# Shaping a minibinder for a clostridial NADH-quinone oxidoreductase

Target sequence: MDKQIKLVEKLAKKFKDKVAVLEEEPGTLYVNKDDVLDVMGTIKDKYHFNMLLDSTAVDYEEKMVAVYHLMSLPECDQLKVKVNLEREDPRLSSVVSLWAAANLMERETYDLLGIIYEGHPDLKRVLCSDDFEGHPLRKDYKVEARR

Starting binder: MTEDQRFVRAIDKRFGIRVQDLDGDQQLAFAYAYRAIKAGIRPEDAERLMRAAGRSPSVIAHTVAFVRVMQEPRQ

Modelled complex:
Amino acid sequence: MDKQIKLVEKLAKKFKDKVAVLEEEPGTLYVNKDDVLDVMGTIKDKYHFNMLLDSTAVDYEEKMVAVYHLMSLPECDQLKVKVNLEREDPRLSSVVSLWAAANLMERETYDLLGIIYEGHPDLKRVLCSDDFEGHPLRKDYKVEARR
Amino acid sequence: MTEDQRFVRAIDKRFGIRVQDLDGDQQLAFAYAYRAIKAGIRPEDAERLMRAAGRSPSVIAHTVAFVRVMQEPRQ
């Protein structure tokens, strides 16, 4: 906890207006959507966060928030990053160039929530690629379609 | 030692693999296994969920193996 807060404070000083820290979320780094590759690239390369544990998002009625969970291996330090997106046009740069695991995770989030990951090499819906993927769409709506 | 550090150490001891040296499928499997462990999902349930989601056999096998390192006592 204290180590994560100190890291977030250090990153906030380094990146200045490209990032923000909310008082109610002291262990979370908010990154501006237009600065994602720059900031996340530095986090990977200079701070050694070499593992993407999760890339997902939360749909609030007024905004969409992309959420990244990173880990430095083998130290196991963690960092949570959030990016505020326009709910009506949710898009940001893909991080597949930084973490290969993001390829599938970004496709899943695109399929479920409609976030556009710019620069993704093959941003296709899992459902569109044979109509068999996507958690909300797979759970029994195909049974209803048979009727 | 934290649960995360135990997970990393257990992978190294069980498979002789340094987690920083995992390849592409293994990295994805590490991420899935980590999330499954934190959610309290057993290996068999993780396997079932991943098959339902259409994940590749390789990723499923690695994920299940990684989840099991926290379930099995050392002999």
């Amino acid at each position: 906890m204290d180590k994560q807060i100190k890291l977030v404070e250090k990153l906030a000083k380094k990146f200045k207006d490209k990032v923000a820290v909310l008082e109610e979320e002291p262990g979370t780094l908010y990154v501006n959507k237009d600065d994602v590759l720059d900031v996340m690239g530095t986090i990977k390369d200079k701070y050694h966060f070499n593992m993407l544990l999760d890339s997902t998002a939360v749909d609030y009625e007024e905004k969409m928030v992309a959420v990244y969970h990173l880990m430095s291996l083998p130290e196991c330090d963690q960092l949570k990053v959030k990016v505020n997106l326009e709910r009506e046009d949710p898009r940001l740069s893909s991080v597949v160039s930084l973490w290969a695991a993001a390829n599938l995770m970004e496709r899943e989030t695109y399929d479920l929530l409609g976030i556009i990951y710019e620069g993704h090499p093959d941003l296709k819906r899992v459902l569109c690629s044979d109509d068999f993927e996507g958690h909300p769409l797979r759970k029994d709506y195909k049974v209803e379609a048979r009727r | 030692m934290t649960e995360d550090q135990r997970f990393v150490r257990a992978i190294d001891k069980r498979f002789g693999i340094r987690v920083q040296d995992l390849d592409g499928d293994q990295q994805l499997a590490f991420a899935y296994a980590y999330r499954a462990i934190k959610a309290g999902i057993r290996p068999e349930d993780a396997e079932r969920l991943m098959r339902a989601a259409g994940r590749s056999p390789s990723v499923i096998a690695h994920t299940v193996a990684f989840v099991r390192v926290m379930q099995e006592p050392r002999q």

The target is an NADH-quinone oxidoreductase from Clostridia, possibly a single domain of it. At the site, its strands present Met51, Leu53, Met71 and Cys76 alongside polar Asp54 and Gln78, a loop contributes Leu73, and a helical stretch carries Ala101, Leu104 and Glu108. The 75-residue binder meets this surface with helices 1 and 2 and two loops.

All structures and outcomes here come from computation, not laboratory measurement. Each candidate is built on, and compared with, the best design so far, called the working design.

## Around target Leu104 and Glu108

What happens with Leu28→Gln/Arg55→Lys, in the binder's helix 2 and a loop?

Result: The pair is predicted to be strongly deleterious. Both original residues rest against target Leu104, and Arg55 forms a salt bridge with target Glu108. The candidate cannot be placed reliably, so neither replacement can be singled out, although lysine keeps the charge.

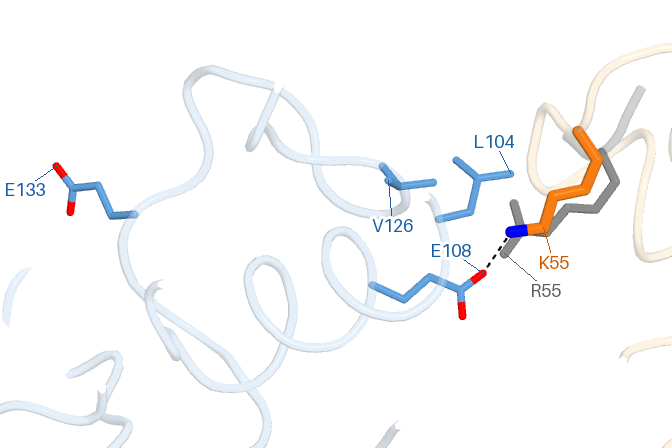
Arg55→Lys, with the old side chain gray, the new one orange, and target Leu104, Glu108, Val126 and Glu133 blue. In every panel, a dashed line is a polar contact in that particular model; the text follows the consensus of the predictions, so the two can differ.

How does Tyr32→Phe/Ala53→Lys, in binder helices 2 and 3, fare?

Result: It is predicted to strengthen binding and becomes the working design. Without its hydroxyl, ring 32 trades a hydrogen bond to target Glu108 for nonpolar contact with Leu104, while the new lysine grazes target Leu127. Binder Gln5 gains a hydrogen bond to the target's Glu75 backbone, and binder Val8 and Gln20 reach target Leu73 as Phe30 leaves it. Either replacement could be responsible.

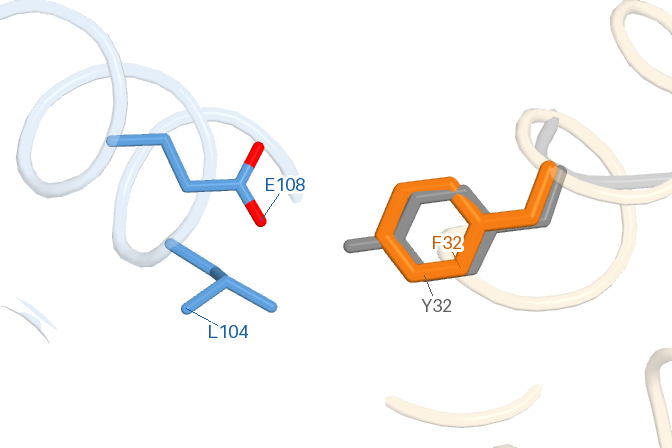
Tyr32→Phe beside target Leu104 and Glu108.

## Helix 1, the loops and the periphery

What follows from Asp4→Leu/Val19→Leu, in binder helix 1 and the next loop?

Result: Binding is predicted to weaken greatly, and no dependable pose emerges. Asp4 lies against target Met71 and Cys76 and hydrogen-bonds to Gln78, while Val19 touches target Leu73. A leucine side chain cannot make that hydrogen bond, and it may also be too bulky at position 19.

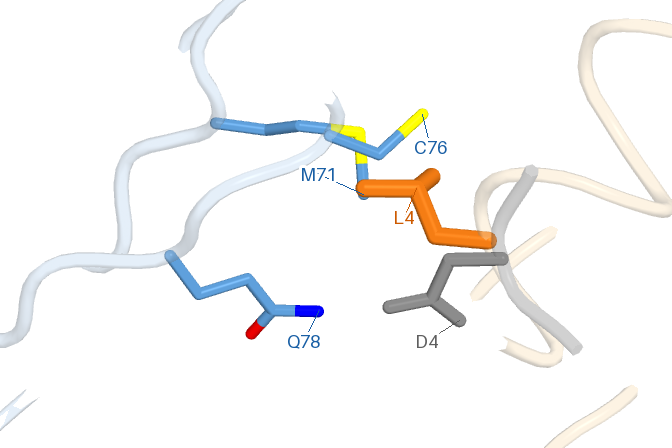
Asp4→Leu, overlaid on the earlier design's pose, with target Met71, Cys76 and Gln78.

Does His62→Phe, in binder helix 4, make a difference?

Result: It is predicted to be neutral and is not kept. Neither ring makes lasting contact with the target, which probably explains the indifference.

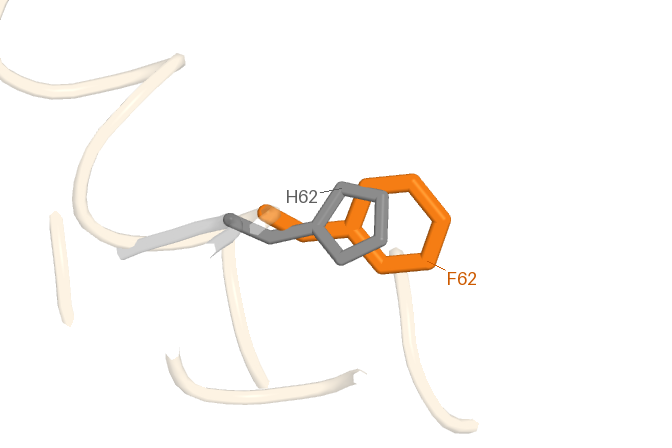
His62→Phe, with no target residue near enough to draw.

What about Gln27→Leu/Arg55→Tyr, in binder helix 2 and the loop after helix 3?

Result: This candidate is predicted to be highly deleterious, with no trustworthy placement. In the working design, Gln27 meets target Met51 and Arg55 pairs with target Glu108. Uncharged tyrosine cannot form that salt bridge, though the leucine may contribute too.

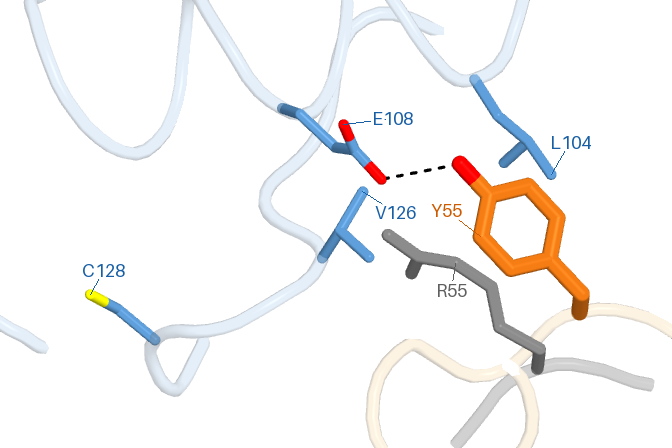
Arg55→Tyr with target Leu104, Glu108, Val126 and Cys128.

What does shortening a binder loop residue, Gln20→Ala, do?

Result: It is predicted to weaken binding sharply. Glutamine leans on target Leu73, whereas alanine holds no steady contact here. In this sequence, the shorter side chain apparently fails to reach the target's loop.

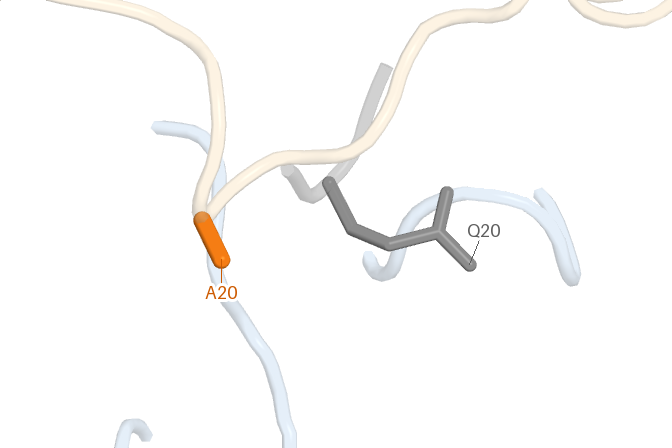
Gln20→Ala, with the old binder overlaid on the new pose and no target residue close enough to show.

And if Ala52→Glu puts a negative charge on binder helix 3?

Result: The predicted effect is neutral, and the working design stands. Neither residue engages the target consistently, so the charge presumably has little to attract or repel there.

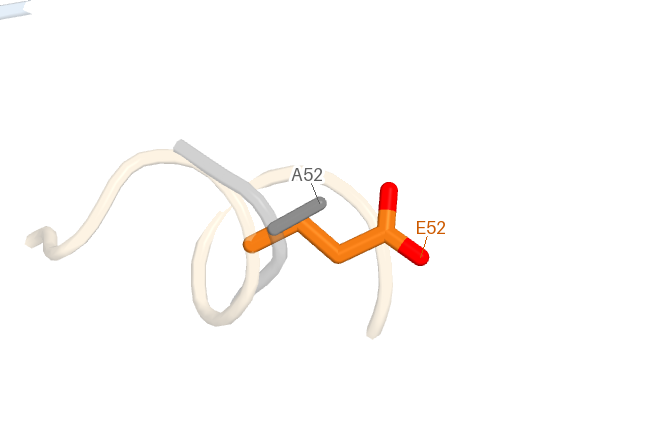
Ala52→Glu, with no target residue within drawing range.

## Facing the target's helical stretch

How does the binder respond to Val19→Ile/Leu28→Asp, in a loop and helix 2?

Result: The combination is predicted to be strongly deleterious. Isoleucine keeps valine's contact with target Leu73, but aspartate only brushes target Ala101, Leu104 and Met105, where leucine nestles against the first two. Binder Phe30 loses target Leu53 and binder Phe32 loses Leu104, although binder Lys53 gains a salt bridge to Glu108. A charge on this nonpolar patch is the likelier cause, but it is not tested alone.

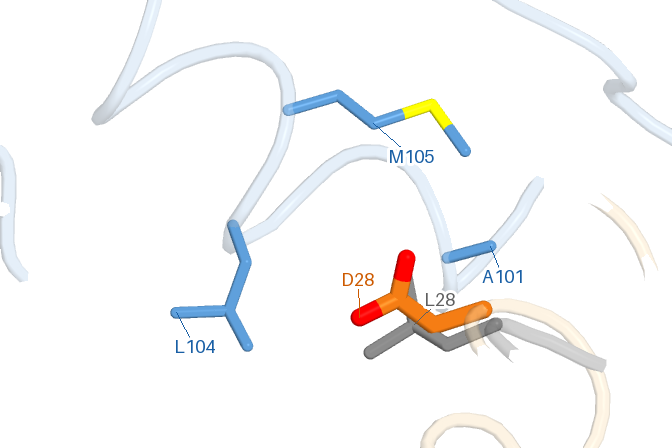
Leu28→Asp facing target Ala101, Leu104 and Met105.

What if the same binder position takes an isomer, Leu28→Ile?

Result: Predicted binding is far weaker. Leucine's fit against target Ala101 and Leu104 gives way to an uncertain pose. Isoleucine is similarly hydrophobic but branches closer to the backbone, which suggests that shape matters here as well as polarity.

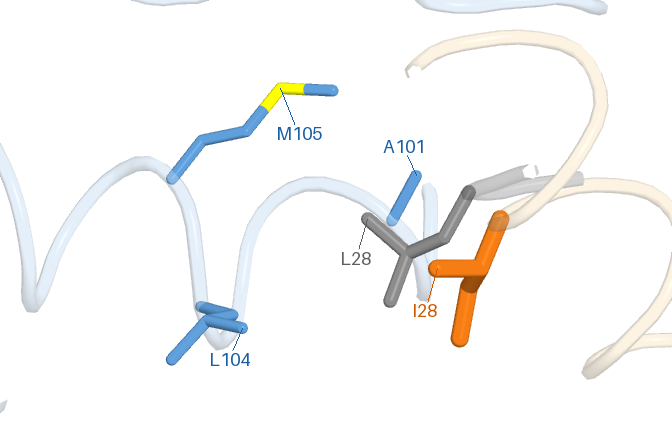
Leu28→Ile near target Ala101, Leu104 and Met105.

What comes of Arg55→Gln alone, in the binder's loop?

Result: It is predicted to be severely deleterious. Glutamine hydrogen-bonds to target Glu108 but gives up arginine's salt bridge and its contact with target Leu104. Arginine seems to do two jobs, pairing its charged tip with the acid while its long side chain covers the leucine.

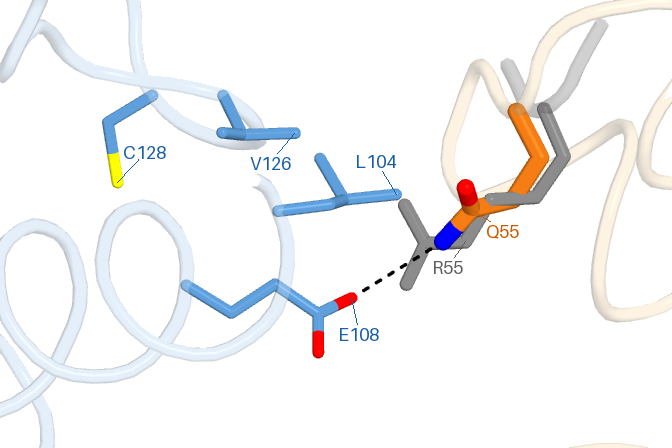
Arg55→Gln with target Leu104, Glu108, Val126 and Cys128.

Where does Gln20→Ala/Lys53→Met, in a binder loop and helix 3, lead?

Result: Binding is predicted to weaken markedly. Methionine settles against target Leu127, which lysine only skims, and binder Leu28 gains target Met105. However, binder positions 20 and 8 both lose target Leu73. The added contacts apparently do not make up for that loss.

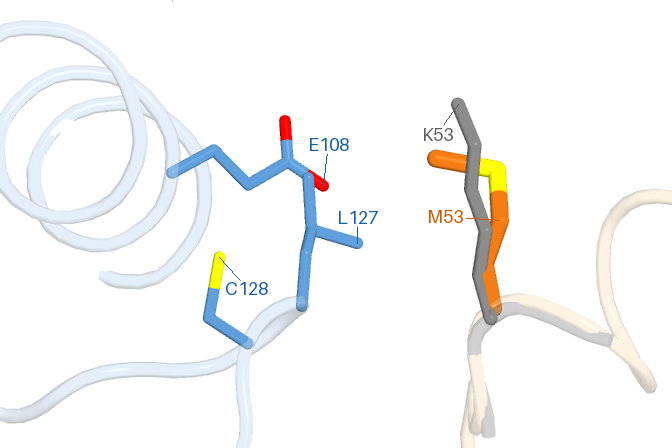
Lys53→Met beside target Glu108, Leu127 and Cys128.

## The binder's terminal helices

What is the effect of Pro73→Val, in binder helix 4?

Result: It is predicted to be beneficial and joins the working design. Neither residue has a stable contact with the target, so contacts do not explain the gain. Valine restores a backbone NH that proline lacks, which might steady the end of the helix.

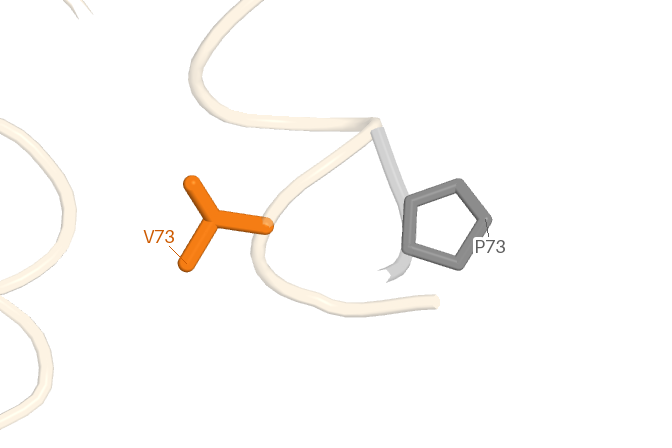
Pro73→Val, with the old binder overlaid on the new pose and no target residue near enough to draw.

And Phe7→Ile, in binder helix 1?

Result: This replacement is predicted to be strongly deleterious. Position 7 has no persistent target contact before or after, yet binder Gln5 loses its hydrogen bond to the target's Glu75 backbone. The ring may help hold helix 1 in position.

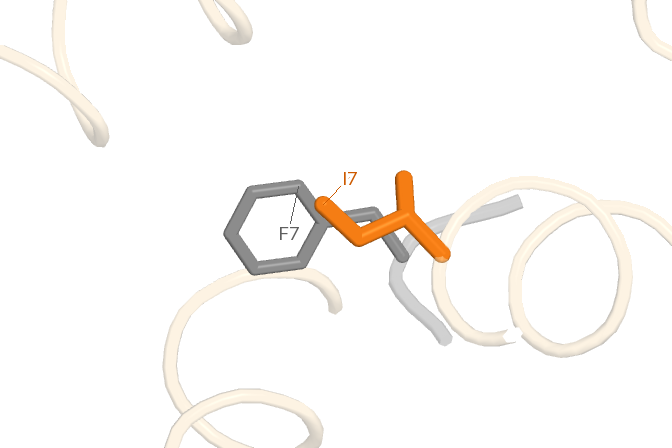
Phe7→Ile, with no target residue close enough to appear.

## Along the target's strands and Leu73 loop

How does Phe30→Leu/Arg55→Ser, in binder helix 2 and a loop, compare?

Result: It is predicted to weaken binding greatly, leaving the pose unresolved. Phe30 covers target Met51 and Leu53, and Arg55 spans target Leu104 and Glu108. Given the outcome with glutamine, losing arginine could suffice, so the effect of leucine remains unknown.

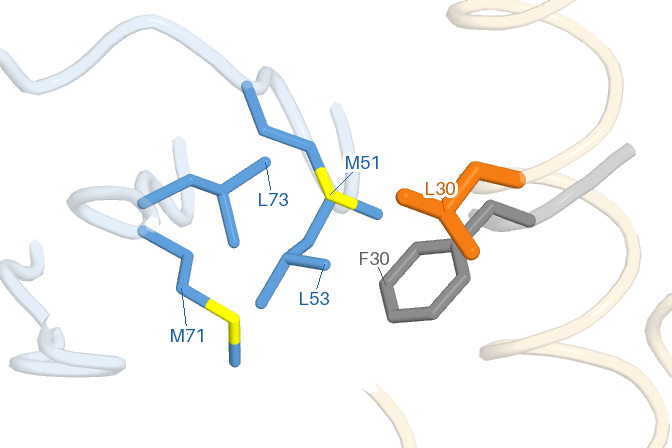
Phe30→Leu among target Met51, Leu53, Met71 and Leu73.

What happens when Arg35→Gln removes a charge from binder helix 2?

Result: The change is predicted to be neutral, and arginine stays. Glutamine loses the salt bridge to target Asp54 but still lies against it, and hydrogen-bonds to the target's Leu53 backbone. Unlike at binder position 55, an uncharged hydrogen-bond donor seems sufficient.

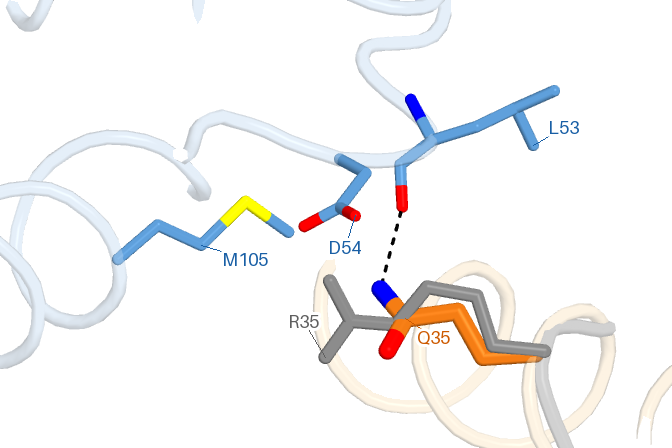
Arg35→Gln with target Leu53, Asp54 and Met105.

What of Gln20→Ala/Gln26→Glu, in a binder loop and helix 2?

Result: The pair is predicted to strengthen binding and is carried forward. Ala20 now keeps the contact with target Leu73, while position 26 still has no steady partner. Binder Gln27 gains packing against target Ala101 and hydrogen bonds to the backbone of Ala100 and Ala101, though binder Phe30 loses target Leu53. The earlier Ala20 candidates lack both Glu26 and Val73, so either may help the binder settle differently.

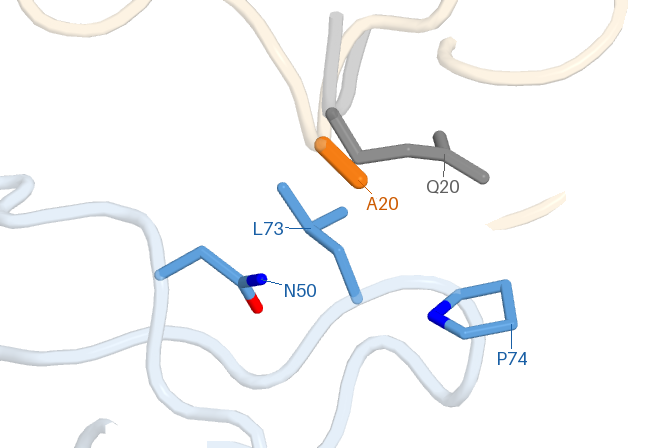
Gln20→Ala near target Asn50, Leu73 and Pro74.

How does Val19→Phe/Arg35→Glu, in the same loop and helix, turn out?

Result: It is predicted to be highly deleterious, with no convincing bound arrangement. Val19 sits against target Leu73, where a ring may crowd, and Arg35 pairs with target Asp54, which glutamate could repel. The two effects cannot be separated.

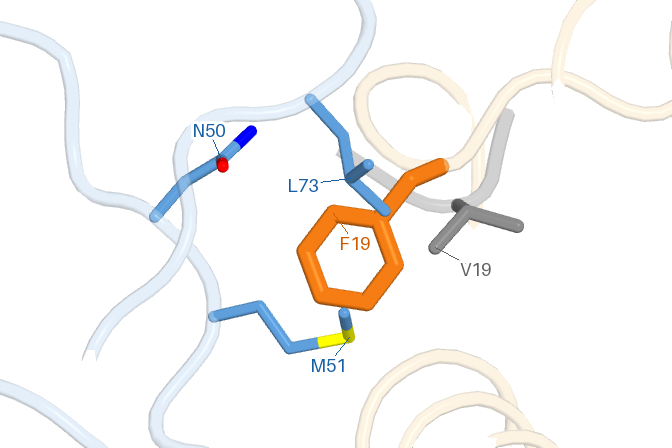
Val19→Phe with target Asn50, Met51 and Leu73.

What does Val8→Ile/Arg35→Val do in binder helices 1 and 2?

Result: Binding is predicted to be much weaker. Position 8 keeps target Leu73 but loses Cys76, and binder Val19 slips off Leu73. Val35 scarcely reaches target Leu53, forfeiting arginine's hydrogen bond to that backbone and its contacts with Asp54. Valine may be too short and nonpolar, though both replacements could contribute.

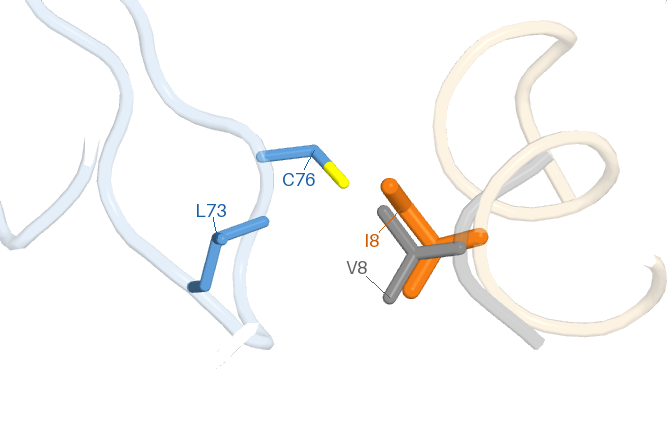
Val8→Ile beside target Leu73 and Cys76.

What about Gln5→Asp/Phe30→Tyr, on those same helices?

Result: The candidate is predicted to be severely deleterious, and its placement is unreliable. Gln5 touches target Cys76 and hydrogen-bonds to the Glu75 backbone, while Phe30 rests on target Met51. A short acid near Glu75, or a hydroxyl among nonpolar side chains, could each be costly.

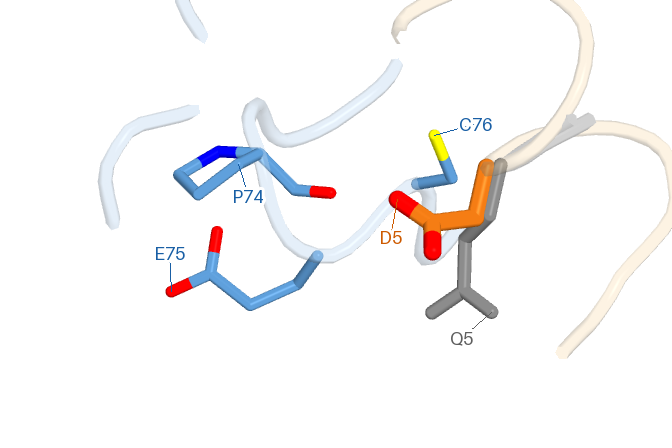
Gln5→Asp, overlaid on the earlier design's pose, with target Pro74, Glu75 and Cys76.

## The whole interface

The best design carries Gln20→Ala/Gln26→Glu/Tyr32→Phe/Ala53→Lys/Pro73→Val. It is predicted to bind far better than the starting binder, with a confidently modelled interface.

Final binder: MTEDQRFVRAIDKRFGIRVADLDGDEQLAFAFAYRAIKAGIRPEDAERLMRAKGRSPSVIAHTVAFVRVMQEVRQ

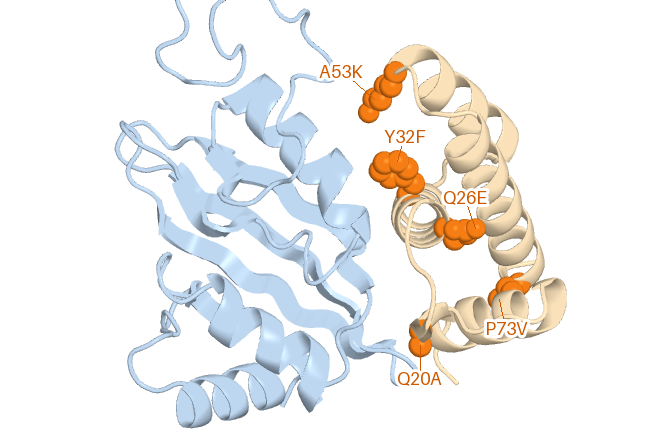
The final complex, with the target pale blue, the binder pale orange and side chains that differ from the start as orange spheres.

The predictions favor a nonpolar center on binder helix 2, with Leu28 and Phe32 against target Leu104, Phe30 against Met51, and Ala31 and Tyr34 against Leu53. Small nonpolar side chains at binder positions 8, 19 and 20 gather around target Leu73, although Ala20 is favored only in the company of Glu26 and Val73.

Polar groups complete the modelled interface. Binder Arg55 pairs with target Glu108, binder Asp4 and Tyr34 hydrogen-bond to target Gln78, and binder Gln5 and Gln27 reach the target's backbone. Binder position 35 accepts a long hydrogen-bond donor, either arginine or glutamine.

Single replacements argue most clearly against altering the branching of binder Leu28, giving up Arg55, or removing the ring of Phe7, even though that ring lies outside the interface. Paired replacements suggest, less certainly, avoiding acids at binder positions 5, 28 and 35 and extra bulk at position 19.